Substitutions in a minibinder against ubiquitin-conjugating enzyme E2 C

The target is ubiquitin-conjugating enzyme E2 C.

Target sequence: MASQNRDPVAASVAAARKGAEPSGGAARGPVGKRLQQELMTLMMSGDKGISAFPESDNLFKWVGTIHGAAGTVSAGLGEVYEDLRYKLSLEFPSGYPYNAPTVKFLTPCYHPNVDTQGNICLDILKDKWSALYDVRTILLSIQSLLGEPNIDSPLNTHAAELWKNPTAFKKYLQETYSKQVSSQDP

Starting binder sequence: SARRVRERAEEIAVEGEGMSGADAIRALQRLYREMPRRVRDALERHPRGAALLLLLRQDDPDDYGEEEAREEFRTLAVLLIENLLAVEEEAAAQ

Backbone model:
């Protein structure tokens, strides 16, 4: 009555499936390892005006912080965000880094390429995403975007039009930031 | 005390150069598990310290190649020592 019920083909298929599985919500999967490495790199890099950390103990959801870069001599428009601080959410899909993370402003941001929901129009977050990019690259790119908007394809047409008048833009930005951000973030 | 934990972390940073990278990481993970709760709570008060402790909780350092594990160990040791120094400085200022 003894019989051998093993199916060598089924065992081979099961082994192949196991080798490709990403970890479901655990920080120990390949995506989690990549994110752990990125976190260590970011904490060691010392880049001015950017930081990000996992929200609580969830390695797949981070809160980033960007300060507006110090102004340059050129247009002076980069100075409009100087001293302003913005929080962002970063949510990493299971296909990261081959799929881009979802990145949104949590702090209201008046900017030609940011909408009222905090969505960001930036090509590296969409069709120009590369698996070679990382959180540091994302934060530096968004920091750069603050001072160098793409006014030809805006998400906020009011901001894109007002950008053409730097003095008016700065005044409106400061008024909006004071009203919306200070009341939300004590 | 945070000072004693930092001194132990510094000893591990030196001793770890004579270990495999995985074993060196395990020595830091053991320090994390054995440090007094008050020190661990002090580290967790800041997002940077909480992130470090999340990294130390990682499941299995054997998932790294030896060179990767060695680099990870050195980074974790530096981060741990820096955060413990900050906790010590906060305590001294009170």
């Amino acid at each position: 009555m003894a019989s051998q019920n093993r199916d060598p083909v089924a065992a081979s298929v099961a082994a192949a499936r196991k080798g490709a599985e990403p970890s479901g919500g655990a920080a120990r999967g390949p995506v989690g390892k990549r994110l752990q490495q990125e976190l260590m790199t970011l904490m060691m890099s010392g880049d001015k005006g950017i930081s990000a950390f996992p929200e609580s103990d969830n390695l797949f959801k981070w809160v980033g912080t960007i300060h507006g870069a110090a102004g340059t001599v050129s247009a002076g428009l980069g100075e409009v965000y100087e001293d302003l601080r913005y929080k962002l959410s970063l949510e990493f899909p299971s296909g990261y880094p081959y799929n881009a993370p979802t990145v949104k402003f949590l702090t209201p941001c008046y900017h030609p390429n940011v909408d009222t929901q905090g969505n960001i129009c930036l090509d590296i977050l969409k069709d120009k995403w590369s698996a070679l990019y990382d959180v540091r690259t994302i934060l530096l790119s968004i920091q750069s975007l603050l001072g160098e908007p793409n006014i030809d394809s805006p998400l906020n047409t009011h901001a894109a039009e007002l950008w053409k008048n730097p003095t008016a833009f700065k005044k409106y930005l400061q008024e909006t930031y004071s009203k919306q951000v200070s009341s939300q973030d004590p | 005390s945070a000072r004693r934990v930092r001194e132990r972390a510094e000893e591990i940073a030196v001793e770890g150069e004579g270990m495999s990278g995985a074993d060196a990481i395990r020595a830091l993970q053991r320090l994390y598990r054995e440090m007094p709760r008050r020190v661990r709570d002090a580290l967790e008060r800041h997002p940077r310290g909480a992130a470090l402790l999340l990294l130390l909780r990682q499941d299995d350092p054997d998932d790294y190649g030896e060179e990767e594990a060695r680099e990870e160990f050195r980074t974790l040791a530096v981060l741990l020592i820096e955060n413990l120094l900050a906790v010590e400085e906060e305590a001294a200022a009170q």

All structures and binding effects described here are predicted by computation, not measured.

1. The first mutant combines p.Leu55Trp and p.Gln58Ser in binder helix 4 with p.Thr75Met in helix 5. The starting design has no reliable placement on the target, so the old residues have no assignable contacts. Predicted binding is weaker, and the starting design is retained. The mutant cannot be placed reliably either, which leaves the loss unexplained.

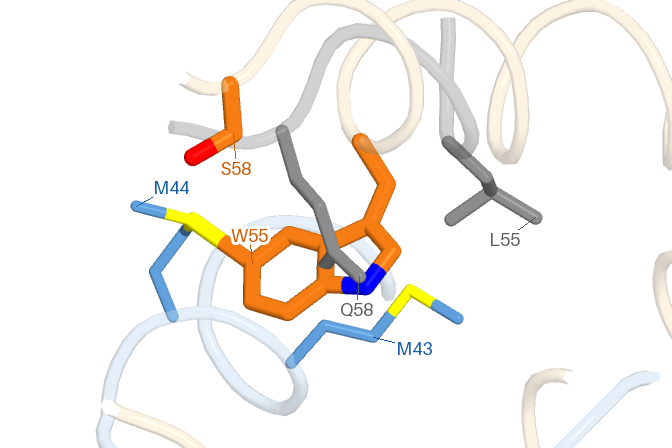
Substitutions p.Leu55Trp and p.Gln58Ser near target Met43 and Met44, with the old binder overlaid on the new pose; old side chains are gray, new ones orange and target residues blue. These views use one predicted model apiece and draw its polar contacts as dashes; a bond that most other predictions lack is treated as absent in the text.

2. The substitution p.Arg48Glu reverses a charge in binder helix 4, where the arginine's contacts are likewise unknown. Predicted affinity rises, and this becomes the best design so far. The binder now adopts a well-defined pose, with Glu48 against target Met43 and Phe53. Glutamate's methylene groups may suit these nonpolar neighbors, though removing a long, positive side chain could matter as much.

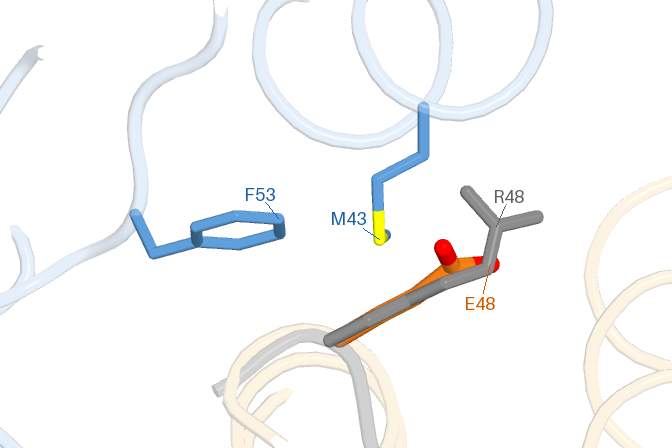
Substitution p.Arg48Glu with target Met43 and Phe53, the old binder overlaid on the new pose.

3. In the binder loop between helices 4 and 5, p.Tyr64Glu replaces a ring that rests against target Lys33. The mutant is expected to be a much weaker binder and is set aside. Its position on the target becomes uncertain. Although glutamate could in principle pair with lysine, the ring's broad packing surface is probably worth more here than an opposite charge.

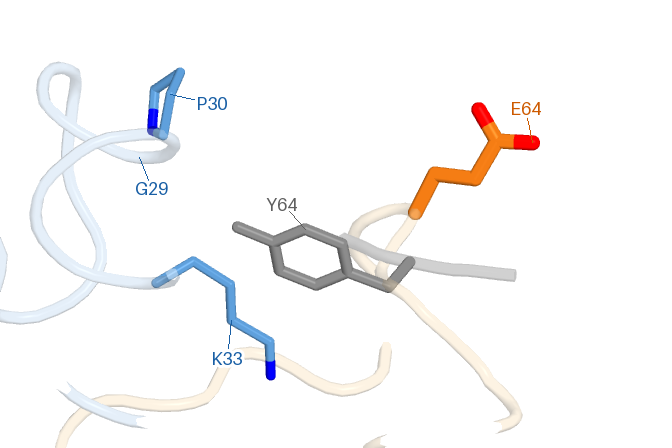
Substitution p.Tyr64Glu, overlaid on the earlier pose, with target Gly29, Pro30 and Lys33.

4. This mutant carries p.Arg57Glu, p.Tyr64Phe and p.Leu76Val. Binder Arg57 in helix 4 forms a salt bridge with target Asp57, Tyr64 meets target Lys33, and Leu76 in helix 5 meets target Met40. Predicted affinity falls sharply, and none is kept. No dependable pose remains. Charge repulsion at target Asp57 is a plausible cause, but it cannot be separated from the missing tyrosine hydroxyl or valine's shorter reach.

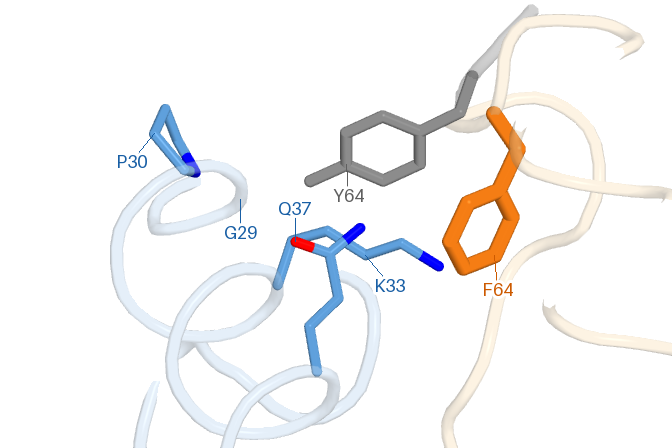
Substitution p.Tyr64Phe, overlaid on the earlier pose, with target Pro30, Lys33 and Gln37.

5. Here p.Leu54His, p.Gln58Asn and p.Asp59Tyr alter binder helix 4 and the following loop. Leu54 lies against target Pro54, Asp57 and Leu59, while binder Gln58 and Asp59 only graze the surface around target Gln36. Predicted binding is far weaker, so the set is dropped. The mutant has no clear binding position. Polar histidine may replace leucine's packing poorly, although either companion could contribute.

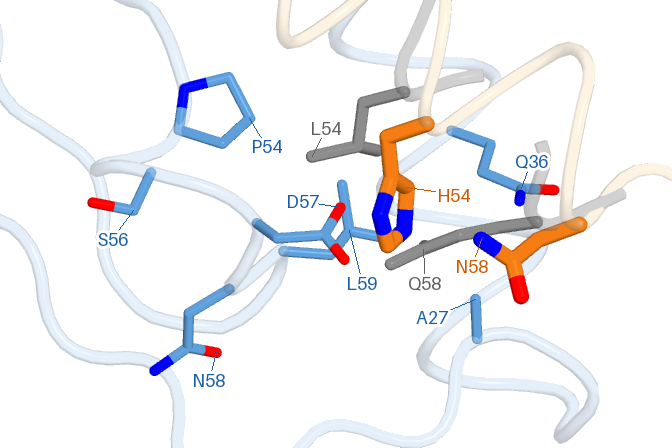
Substitutions p.Leu54His and p.Gln58Asn near target Gln36, Pro54, Asp57 and Leu59.

6. The substitution p.Asp59Ile changes only the binder loop aspartate that brushes target Gln36. Predicted affinity rises greatly, and Ile59 joins Glu48 in the best design so far. The isoleucine packs against target Gln36 and Met40. Binder Ala51 also gains contact with target Met43, and binder Tyr64 with target Gln37. A hydrophobic side chain probably suits the neighboring methionine better than a carboxylate, which is costly to withdraw from water.

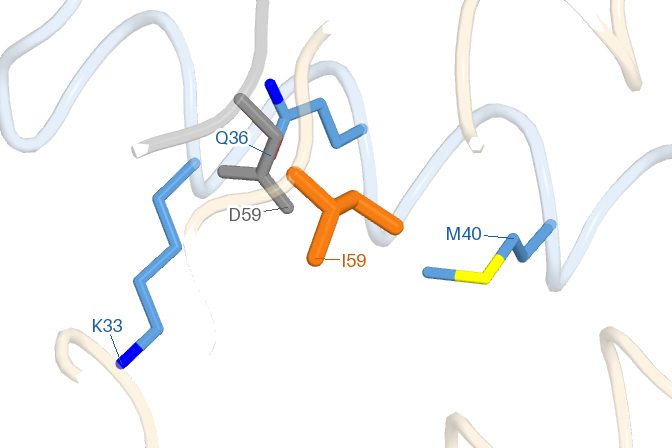
Substitution p.Asp59Ile with target Lys33, Gln36 and Met40.

7. In binder helix 5, p.Glu68Phe replaces a glutamate that makes a salt bridge to target Lys33 and a hydrogen bond to target Gln37. Predicted binding is much weaker, so Glu68 stays. The phenylalanine lies against target Gln37 and Met40, and other contacts rearrange: binder Asp63 trades its backbone hydrogen bond to target Lys33 for a salt bridge, while binder Tyr64 leaves that lysine for target Met40. The added packing apparently cannot repay the loss of glutamate's polar bonds.

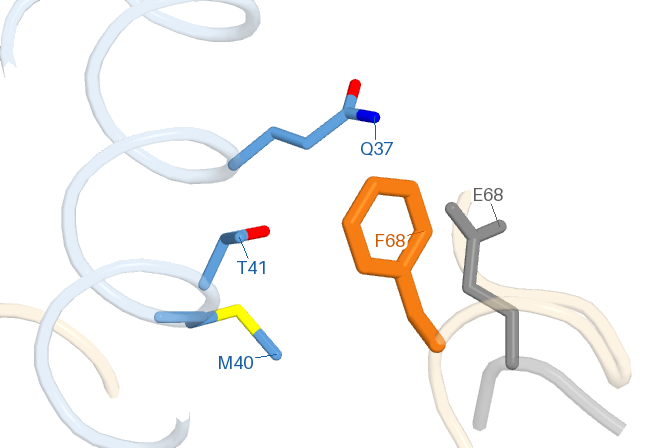
Substitution p.Glu68Phe with target Gln37, Met40 and Thr41, the old binder overlaid on the new pose.

8. With p.Leu54Tyr, a ring replaces the helix 4 leucine that now sits against target Pro54 and Asp57. This mutant is expected to be a far weaker binder and is not retained. Tyrosine touches target Asp57 and Leu59 but misses the proline, and binder Ile59 loses target Gln36. The site seems to favor a compact aliphatic group over a long, flat one.

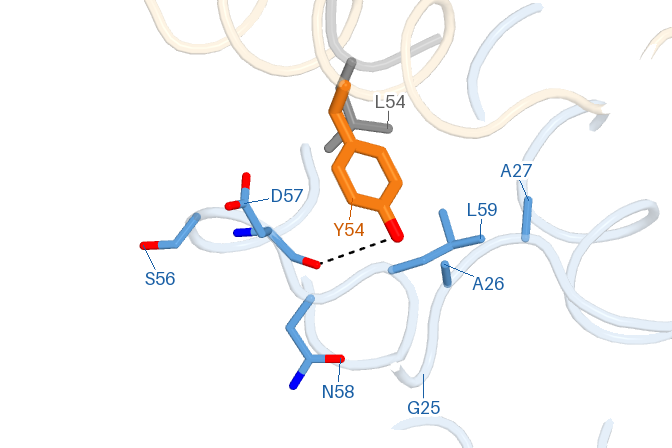
Substitution p.Leu54Tyr near target Ala27, Ser56, Asp57 and Leu59.

9. The next mutant combines p.Leu52Tyr and p.Leu55Thr in helix 4 with p.Val78Trp in helix 5. Binder Leu52 skims target Met43, Leu55 nestles among target Gln36, Leu39 and Met40, and binder Val78 touches target Met44. Predicted affinity falls steeply, and all three are discarded. The pose is no longer trustworthy. Threonine may underfill leucine's site, or the two large rings may crowd the methionines.

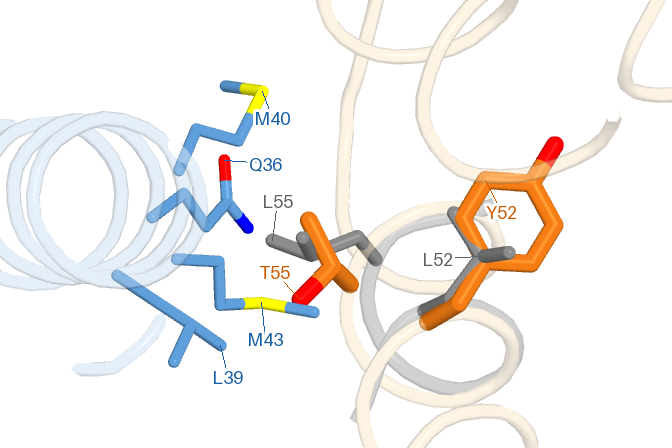
Substitutions p.Leu55Thr and p.Leu52Tyr, overlaid on the earlier pose, with target Gln36, Leu39, Met40 and Met43.

10. The substitution p.Glu82Arg reverses the charge of a helix 5 residue with no persistent target contact. Predicted binding is essentially unchanged, and the best design so far stands. Arginine reaches the backbone of target Met43 and forms a hydrogen bond. Such a bond may bring little net gain because it replaces bonds to water.

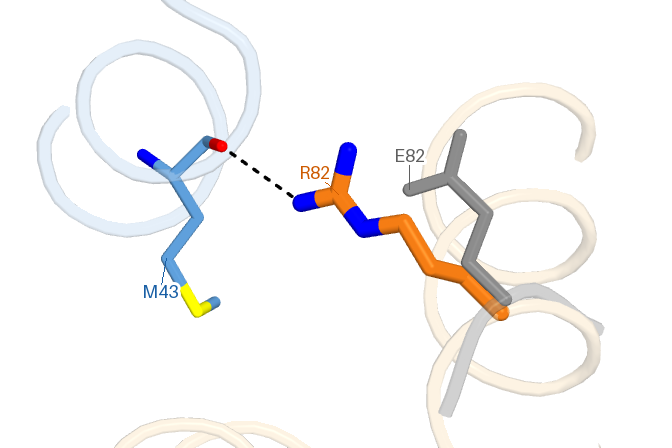
Substitution p.Glu82Arg with target Met43.

11. In binder helix 4, p.Leu52Thr shortens a side chain that scarcely reaches target Met43. Predicted affinity holds about level, and the mutant is not adopted. Threonine makes similarly faint contact, while binder Glu48 loses its packing against that methionine. Position 52 appears peripheral enough to accept a smaller, more polar residue.

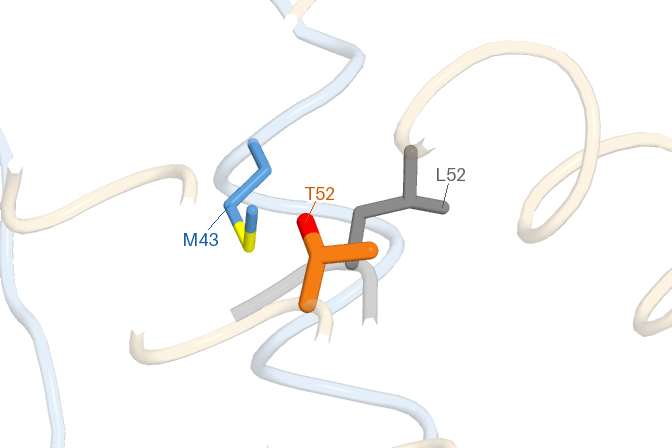
Substitution p.Leu52Thr with target Met43.

12. The substitution p.Pro47Trp enlarges a helix 4 residue that rests on target Phe53. Predicted binding is far weaker, and proline is retained. Tryptophan spreads across target Leu42, Met43, Ser51, Ala52 and Phe53, but the binder shifts. Its Glu48 loses target Met43 and Phe53, and its Ile59 loses target Met40. The bulky ring likely wins its own contacts by displacing the rest of the interface.

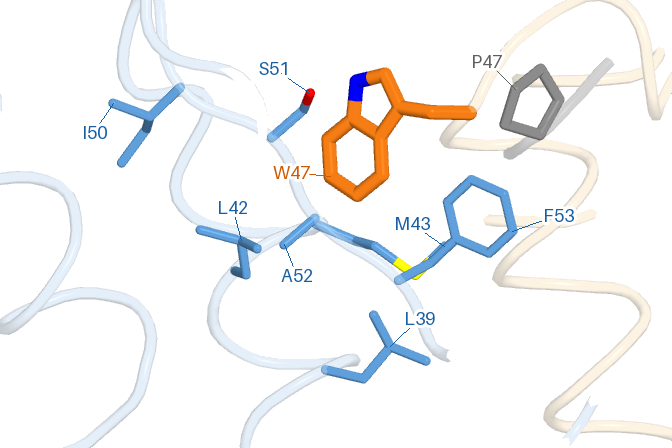
Substitution p.Pro47Trp with target Leu42, Met43, Ser51, Ala52 and Phe53.

13. Now p.Leu55Trp appears alone, replacing the binder leucine seated among target Gln36, Leu39 and Met40. The mutant is expected to be a much weaker binder, so Leu55 stays. No convincing pose is found. The indole is probably too large to fit against the target helix, a reading consistent with mutant 1, which also contains it.

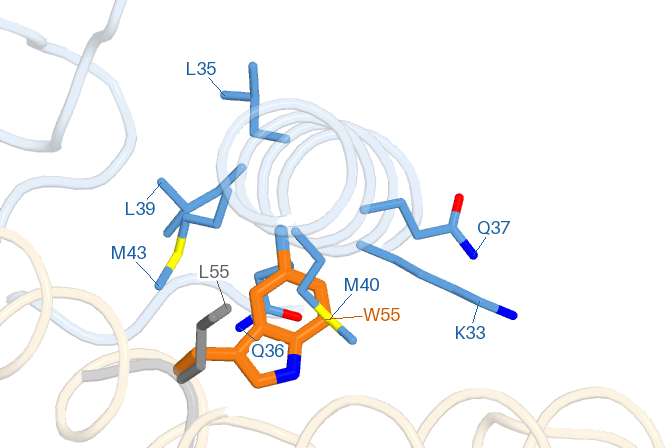
Substitution p.Leu55Trp near target Gln36, Leu39, Met40 and Met43.

14. In binder helix 5, p.Thr75Asp puts a charge where threonine touches target Met40 and Met44. Predicted affinity hardly moves, and Thr75 is kept. Aspartate contacts both methionines, and binder Gln58 gains a backbone hydrogen bond to target Gln36. However, binder Ile59 and Glu72 lose target Met40, and binder Val78 loses target Met44. These gains and losses may roughly cancel.

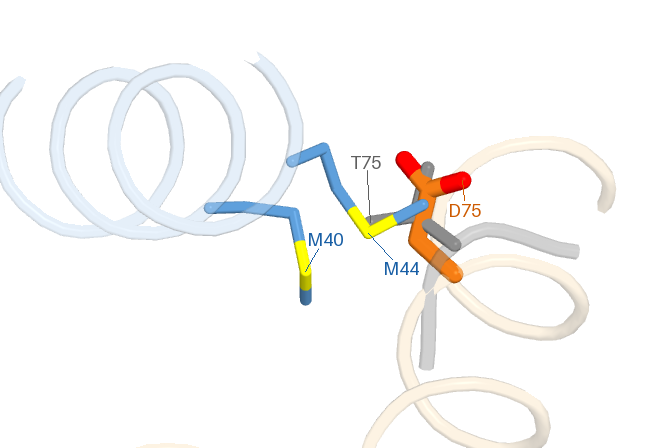
Substitution p.Thr75Asp with target Met40 and Met44.

15. This mutant joins p.Leu52Thr and p.Glu82Arg with p.Glu72Thr. Binder Glu72, in helix 5, hydrogen-bonds to target Gln37 and lies against target Met40; binder Leu52 grazes target Met43, and binder Glu82 has no lasting partner. Predicted binding is stronger, and all three enter the best design so far. Thr72 keeps only the methionine contact, Thr52 remains marginal, and Arg82 bonds to the backbone of target Met43. Binder Gln58 gains a backbone hydrogen bond to target Gln36, while binder Tyr64 loses target Gln37. Since the other two are neutral singly, p.Glu72Thr may supply the gain, perhaps by removing a charge beside methionine, but the combination could also be responsible.

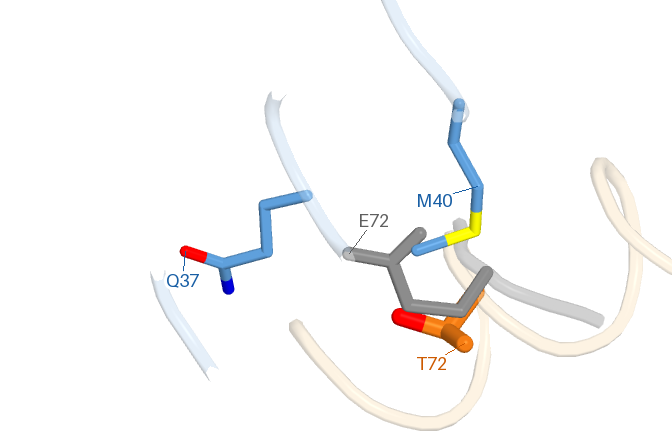
Substitution p.Glu72Thr with target Gln37 and Met40.

16. The substitutions p.Ala51Phe, p.Asp63Tyr and p.Arg82Leu come together. Binder Ala51 in helix 4 fits against target Leu39, Met43 and Phe53. The binder's loop residue Asp63 makes a backbone hydrogen bond to target Lys33, and its Arg82 bonds to the backbone of target Met43. Predicted affinity falls a long way, and the set is rejected. The binder can no longer be placed with confidence. Phenylalanine plausibly overfills alanine's space, although the loop change and leucine's inability to replace arginine's hydrogen bond may also count.

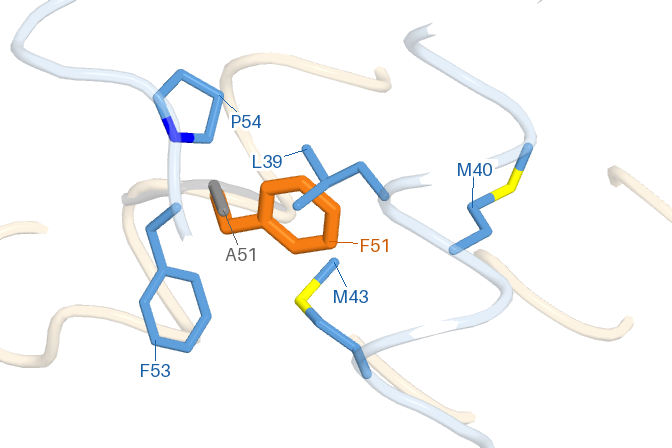
Substitution p.Ala51Phe, overlaid on the earlier pose, with target Leu39, Met43 and Phe53.

17. This mutant carries p.Pro47Ile, p.Leu55Met and p.Tyr64Gln. Binder Pro47 touches target Phe53, binder Leu55 touches target Gln36, Leu39 and Met40, and binder Tyr64 touches target Lys33. Predicted binding is much weaker, and none is carried forward. The pose shifts: Ile47 still meets target Phe53, but Met55 loses target Gln36, and Gln64 hardly reaches the lysine. Binder Ala51 and Ile59 also lose target Leu39 and Met40, respectively. Flexible replacements may hold the interface less precisely, though no single substitution can be blamed.

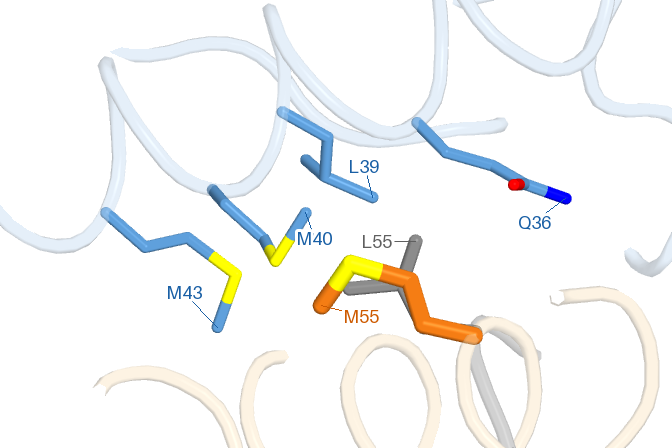
Substitution p.Leu55Met with target Gln36, Leu39, Met40 and Met43.

The best design overall is mutant 15, which carries p.Arg48Glu, p.Leu52Thr, p.Asp59Ile, p.Glu72Thr and p.Glu82Arg. Its interface is modelled with confidence, and it is expected to be a far stronger binder than the starting design.

Final binder sequence: SARRVRERAEEIAVEGEGMSGADAIRALQRLYREMPRRVRDALERHPEGAATLLLLRQIDPDDYGEEEARETFRTLAVLLIRNLLAVEEEAAAQ

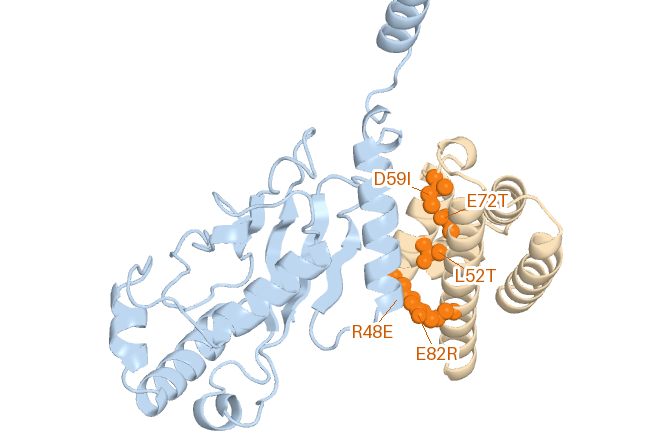
The whole final complex, with the target pale blue, the binder pale orange and side chains that differ from the start as orange spheres.

The predictions favor a binder that covers the target's hydrophobic patch of Leu39, Met40, Met43, Met44 and Phe53 with closely fitting, modestly sized side chains. On binder helix 4, that means compact Pro47 and Ala51, leucine at 55, and glutamate rather than arginine at 48, with Leu54 reaching target Pro54 alongside. Isoleucine at loop position 59 extends the packing to target Met40 and gives the largest predicted gain. Binder helix 5 covers the methionines with Thr72, Thr75, Leu76, Val78 and Leu79, although their individual contributions are less certain.

Around this patch, the favored design pairs binder Arg57 with target Asp57 and binder Glu68 with target Lys33 and Gln37, and keeps the ring of binder Tyr64 against that lysine. Binder positions 52, 75 and 82 tolerate the polar alternatives tried. The predictions argue against an acid at binder position 64, against trading Glu68's polar bonds for aromatic packing, and against bulky rings at 47, 54, 55 and possibly 51, even where a larger side chain touches more of the target.